Engineer: A phenylalanine stands out in a loop near the tail of our target, a CENP-V/GFA domain-containing protein from leotiomyceta.

The target reads: MTAPETTTTVRGSCLCGKIQFEMNLAKENNCLCFCNSCRKITGSVGMANSWCKHEDLKFLTPPSLMSVYEDKSPDSGGTIHRGFCGTCGSTMISENRKLFPGHWIVPVGALEFDPLTTGWRPGQEFYCKRKMPWFQTPDDTVKYHELFQRDNGNA

The starting minibinder reads: NVEEFRREVARELRRGLRRFQREHGGYSEKELERVAKRMERELLPLVKTKKRMRVVIKHVNQIVLFFLKMMAGQ

This is the structural model for those sequences.
């Protein structure tokens, strides 16, 4: 019996394979982020992410194999817990407990799917004020000025 | 013009937020205003064309739900 699904289960790993996990992907949870931190941790124009609730991701290897950098650079004074592989350097699972509690943020580059056939595409774009003018993205994404770098009360 | 597009988006965002409140409840007027202002602050600077306006309006319910989940902490 097949039921319609809004999620798919996908495997993820670091470059060397020491960190392995699986997560339930939902298309509405796919994004691009162009903030300074995302550009620095990827060495690129930004970062493509999928997020999920904590219960929608399962570590297949011990979570302690993942190193964590406590990133205190956000203007809000919050800390972003940025996971990475201490052996191969791959950016891994992160969380922002202040602005996005109860959720994992997963780099798309860690996901094990065929980029030509997966159908993964962003629905939302964060921190578009730092998007490079030459970098074109789909027209139909919802684009946000900043979002996760400004605290709620700073109007 | 840009200001007209932004006013239309702002109106539709607030309409969607109040629609959610009518159907589900659970938010004070102060919380709803905080959410509305945050949505406007993040979305309106990028609404510079009719095309951008239509994209936001098409996704109003999704945007409202996202901001409520993010700001209310679930």
């Amino acid at each position: 019996m097949t039921a319609p699904e809004t999620t798919t289960t996908v495997r993820g790993s670091c470059l060397c394979g020491k960190i392995q996990f699986e997560m339930n992907l939902a298309k509405e949870n796919n994004c691009l982020c162009f903030c300074n931190s995302c550009r620095k941790i990827t060495g690129s124009v930004g970062m493509a992410n999928s997020w999920c609730k904590h219960e929608d991701l399962k570590f297949l290897t011990p979570p302690s194999l993942m190193s964590v950098y406590e990133d205190k650079s956000p203007d809000s004074g919050g800390t972003i817990h940025r996971g990475f592989c201490g052996t191969c350097g791959s950016t891994m699972i992160s969380e922002n407990r202040k602005l996005f509690p109860g959720h994992w943020i997963v780099p798309v580059g860690a996901l094990e799917f065929d980029p030509l056939t997966t159908g993964w595409r962003p629905g939302q774009e964060f921190y578009c004020k730092r998007k490079m003018p030459w970098f074109q993205t789909p027209d139909d994404t919802v684009k946000y000025h900043e979002l996760f770098q400004r605290d709620n009360g700073n109007a | 013009n840009v200001e007209e597009f932004r006013r239309e988006v702002a109106r539709e965002l607030r309409r969607g937020l109040r629609r959610f409140q009518r159907e589900h409840g659970g938010y004070s007027e102060k919380e709803l205003e905080r959410v509305a202002k945050r949505m406007e602050r993040e979305l309106l600077p990028l609404v510079k064309t009719k095309k951008r306006m239509r994209v936001v309006i098409k996704h109003v319910n999704q945007i409202v739900l996202f901001f409520l989940k993010m700001m209310a902490g679930q």

How do they meet?

Analyst: That is target Phe148. The binder's second and third helices lie along its loop, from Asp139 onward. All structures and binding outcomes here are computed rather than measured. Each candidate is compared with the parent sequence, the best design so far.

Engineer: What does Phe66→Asn do, in the binder's third helix?

Analyst: Predicted binding is about unchanged, so the swap is dropped. The ring lies against target Trp51, Phe100, Phe126 and Leu147. Asn adopts another pose, touching Gln124 and Phe126 and hydrogen-bonding to Tyr144, which may offset the lost packing.

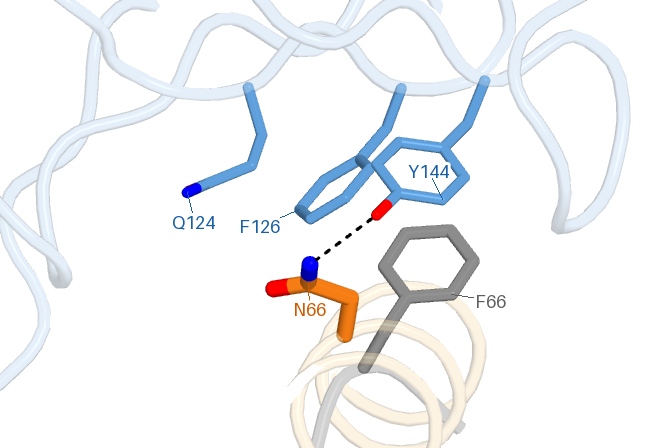
Phe66→Asn near target Gln124, Phe126 and Tyr144, with the old side chain gray, the new one orange and target residues blue. Dashes in these pictures mark polar contacts in a single prediction; the text follows the consensus of the predictions, so the two can differ.

Engineer: And Glu42→Leu, in the second helix?

Analyst: It is predicted to bind far worse, with no reliable pose. Glu hydrogen-bonds to the target backbone at Glu146 and Leu147, which leucine's hydrocarbon side chain cannot do.

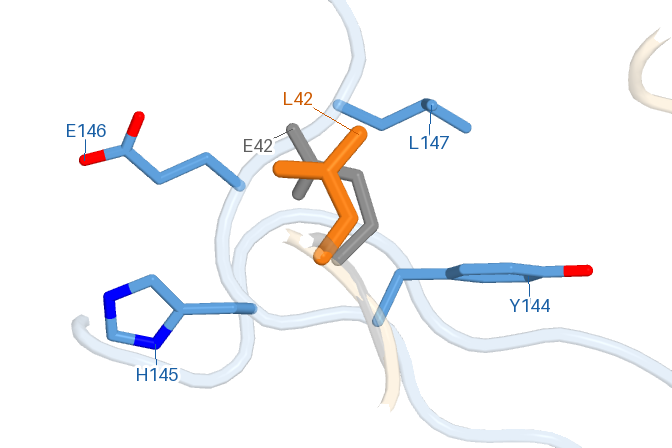
Glu42→Leu, overlaid on the parent's pose, beside target His145, Glu146 and Leu147.

Engineer: What about Gln62→Arg with Phe67→Ala?

Analyst: Predicted binding is improved, and this becomes the parent sequence. Gln62 has no stable contact, and Arg only grazes target Glu28. Phe67 rests on target Tyr144 and Leu147, whereas Ala meets Phe148 in a shifted pose. Binder Met39 also reaches Phe148, and Arg34 pairs with target Asp151. The smaller residue may make room, but neither swap can take sole credit.

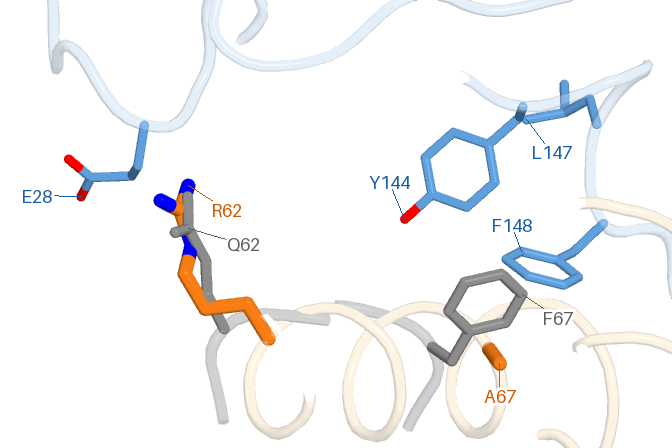
Gln62→Arg and Phe67→Ala with target Glu28, Tyr144, Leu147 and Phe148.

Engineer: How does Phe66→Leu fare?

Analyst: It is predicted to diminish binding sharply, leaving no dependable pose. The ring now sits against target Phe126, Leu147 and Phe148. Leu perhaps neither fills that space nor offers the hydrogen bond Asn makes in the earlier background.

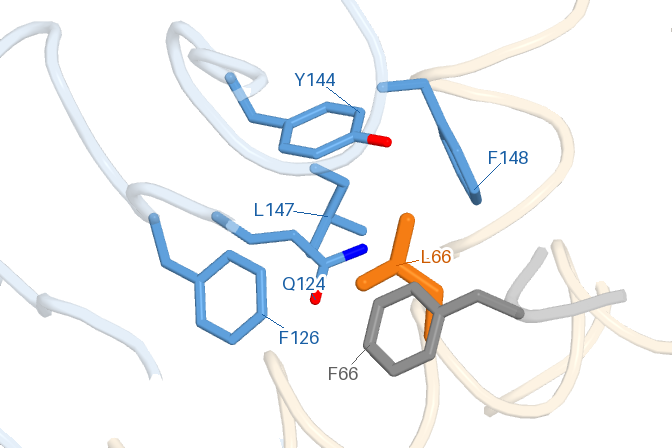
Phe66→Leu beside target Phe126, Leu147 and Phe148.

Engineer: Leu46→Tyr, in the second helix?

Analyst: This candidate is predicted to bind far better and becomes the parent sequence. Tyr keeps leucine's contacts with target Cys128, Lys143 and Tyr144, and adds hydrogen bonds to His145 and the Lys129 backbone. A ring with a polar tip seems to suit this partly polar patch.

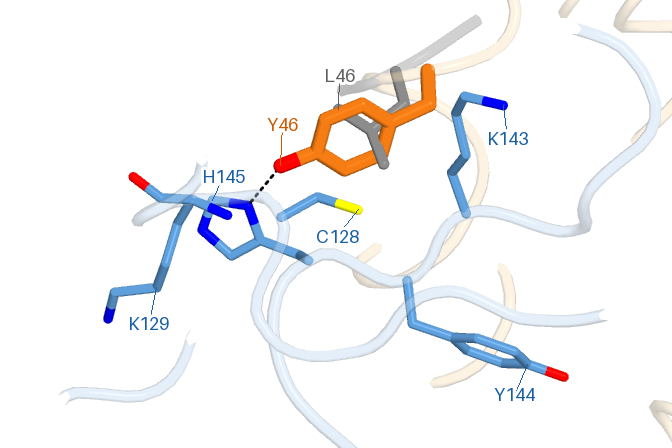
Leu46→Tyr among target Cys128, Lys129, Lys143, Tyr144 and His145.

Engineer: Arg34→Tyr, earlier in that helix?

Analyst: Predicted binding is reduced. A salt bridge to target Asp151 gives way to a hydrogen bond with its backbone, though that exchange need not be the cause.

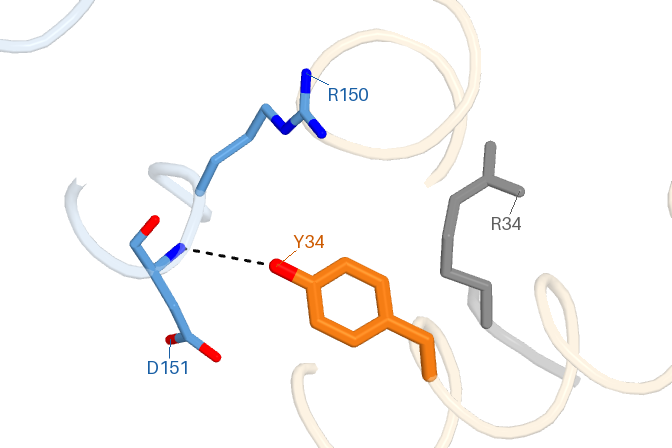
Arg34→Tyr near target Arg150 and Asp151.

Engineer: What happens with Met70→Phe, in the third helix?

Analyst: It is predicted to be harmful. Met touches target Leu99, Phe100 and Phe148. The ring loses Phe100, and binder Met71 leaves Phe148. A flexible chain probably fits this hydrophobic cluster more easily.

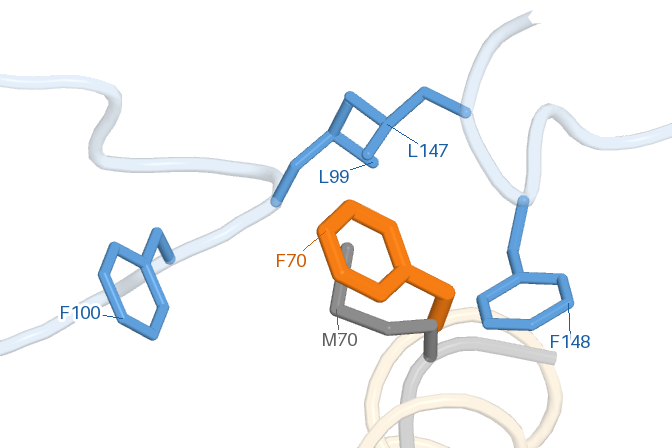
Met70→Phe among target Leu99, Phe100 and Phe148.

Engineer: Glu42→Met together with Ala67→Ile?

Analyst: The pair is predicted to bind much worse, and no convincing pose emerges. Met lacks glutamate's polar grip on the target backbone, and Ile may crowd target Phe148. Either could be responsible.

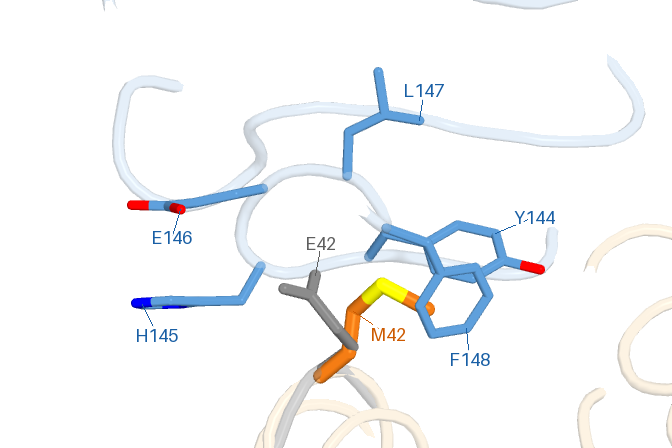
Glu42→Met, overlaid on the parent's pose, along target Tyr144 through Phe148.

Engineer: His59→Asn, in the third helix?

Analyst: The swap is predicted to be harmless, but is not kept. Both residues rest on target Val142, so the ring looks dispensable.

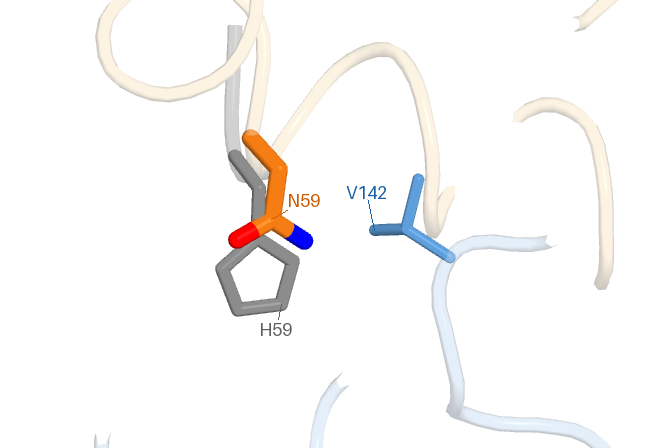
His59→Asn beside target Val142.

Engineer: And Arg34→Lys?

Analyst: Predicted binding is essentially unchanged, and Arg stays. Lys makes no lasting contact, so the bridge to target Asp151 appears optional. The contacts therefore leave tyrosine's penalty unexplained.

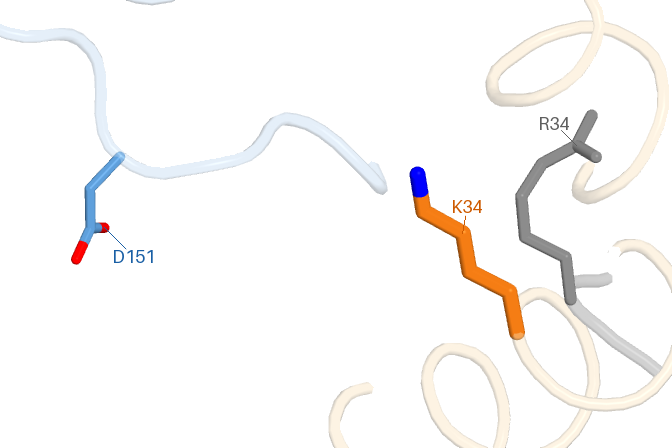
Arg34→Lys near target Asp151.

Engineer: Gly73→Ala, near the binder's end?

Analyst: It is predicted to boost binding and joins the parent sequence. Gly only brushes target Arg150, while Ala settles on Leu99, and binder Gln74 gains hydrogen bonds to Phe148 and Arg150. The methyl group may both add packing and steady the helix end.

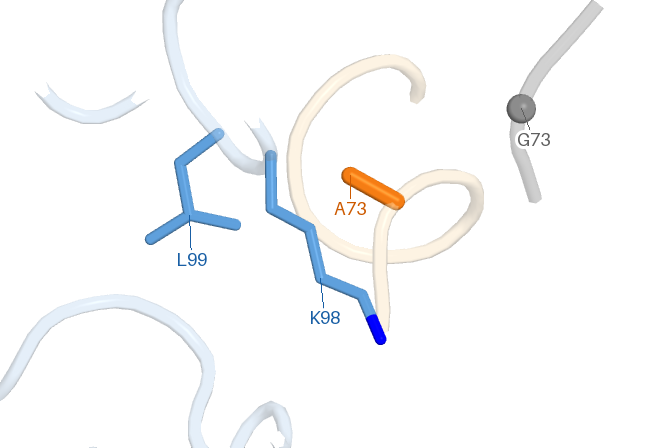
Gly73→Ala beside target Lys98 and Leu99.

Engineer: Tyr46→Met with Arg62→Ser?

Analyst: Together they are predicted to diminish binding. Met still covers target Cys128, Lys143 and His145 but loses tyrosine's hydrogen bonds. Ser gives up the contact Arg now makes with target Gln124. Both losses may matter.

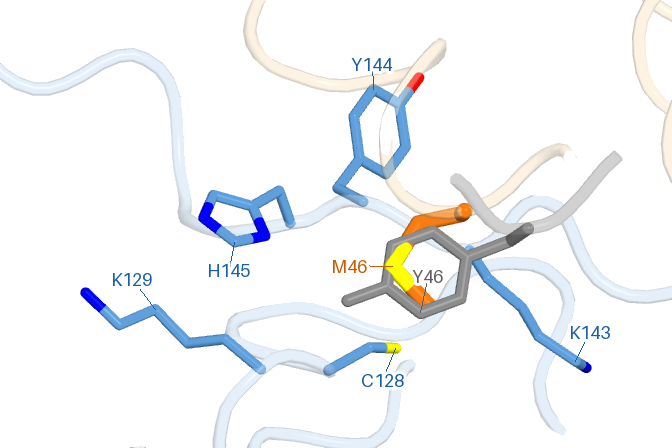
Tyr46→Met among target Cys128, Lys129, Lys143 and His145.

Engineer: Arg62→Met alone?

Analyst: Predicted binding holds about level, so Arg remains. Met touches target Gln124 too, and adds Val142, suggesting that positive charge is unnecessary here.

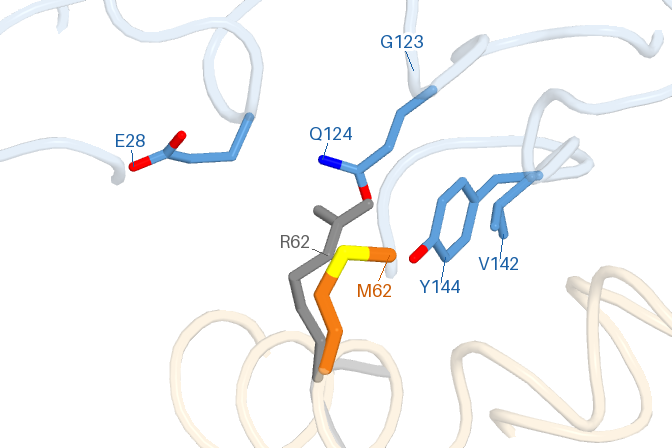
Arg62→Met near target Glu28, Gln124 and Val142.

Engineer: What does Glu42→Gln do?

Analyst: It is predicted to be harmless, with no gain to carry forward. Gln keeps a hydrogen bond to the backbone of target Glu146 and removes the like charge beside it, but loses other backbone bonds. Given the Leu result, polarity seems to matter more than charge.

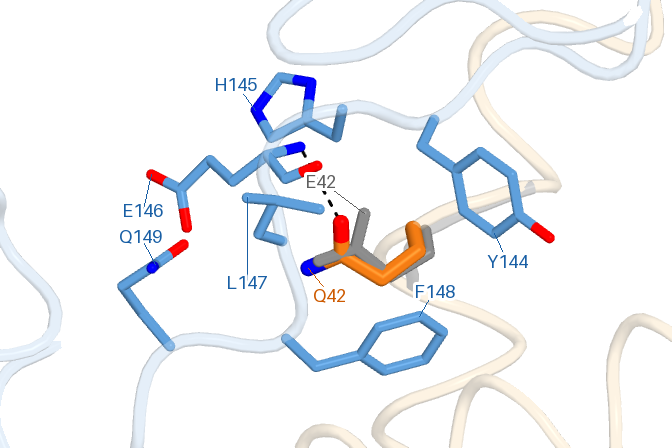
Glu42→Gln along target His145, Glu146 and Phe148.

Engineer: Tyr46→Arg with Ala67→Pro?

Analyst: Predicted binding is greatly reduced, with no trustworthy pose. Arg removes the ring and brings positive charge near target Lys129 and Lys143. Pro may distort the helix facing target Phe148. Their effects cannot be separated.

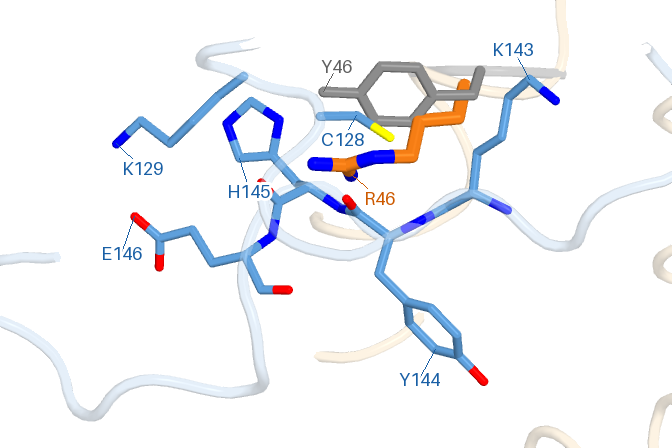
Tyr46→Arg, overlaid on the parent's pose, near target Cys128, Lys129, Lys143 and His145.

Engineer: Arg38→Lys, in the second helix?

Analyst: This candidate is predicted to bind about equally well, and Arg stays. Both lie against target Phe148 and hydrogen-bond to the Gln149 backbone. Lys trades a bond to the Phe148 backbone for a salt bridge with Asp151, apparently an even exchange.

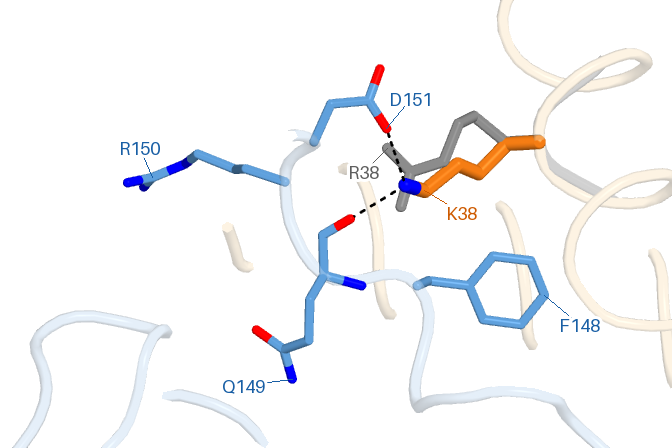
Arg38→Lys beside target Phe148, Gln149 and Asp151.

Engineer: And Ala67→Val?

Analyst: It is predicted to bind worse. Ala sits against target Phe148, whereas Val only skims Tyr144 and Leu147, and binder Glu42 loses Phe148 as well. Even modest branching may displace that ring.

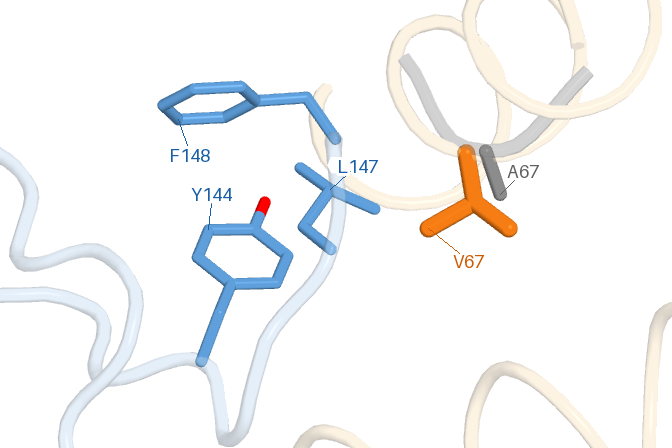
Ala67→Val near target Tyr144, Leu147 and Phe148.

Engineer: Which design comes out best overall?

Analyst: The one carrying Leu46→Tyr, Gln62→Arg, Phe67→Ala and Gly73→Ala. It is predicted to bind far better than the start, with a confidently modelled interface.

Its sequence is: NVEEFRREVARELRRGLRRFQREHGGYSEKELERVAKRMERELLPYVKTKKRMRVVIKHVNRIVLFALKMMAAQ

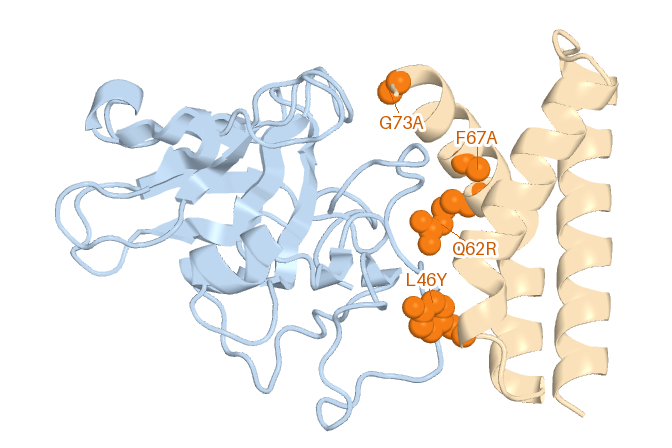
The final complex, with the target pale blue, the binder pale orange and side chains that differ from the start as orange spheres.

Engineer: So what does this target want from a binder?

Analyst: The predictions favor a hydrophobic face around target Phe148 and its neighbors, with an aromatic Phe66, a small Ala67 and a flexible Met70, plus Ala73 against target Leu99. They also favor hydrogen bonds to the target's loops, from Tyr at binder position 46 and Glu or Gln at 42. Binder positions 34, 38, 59 and 62 tolerate some change: Lys, Lys, Asn and Met, respectively. The predictions argue against Tyr at 34, Leu at 42 or 66, Phe at 70, and branched side chains at 67.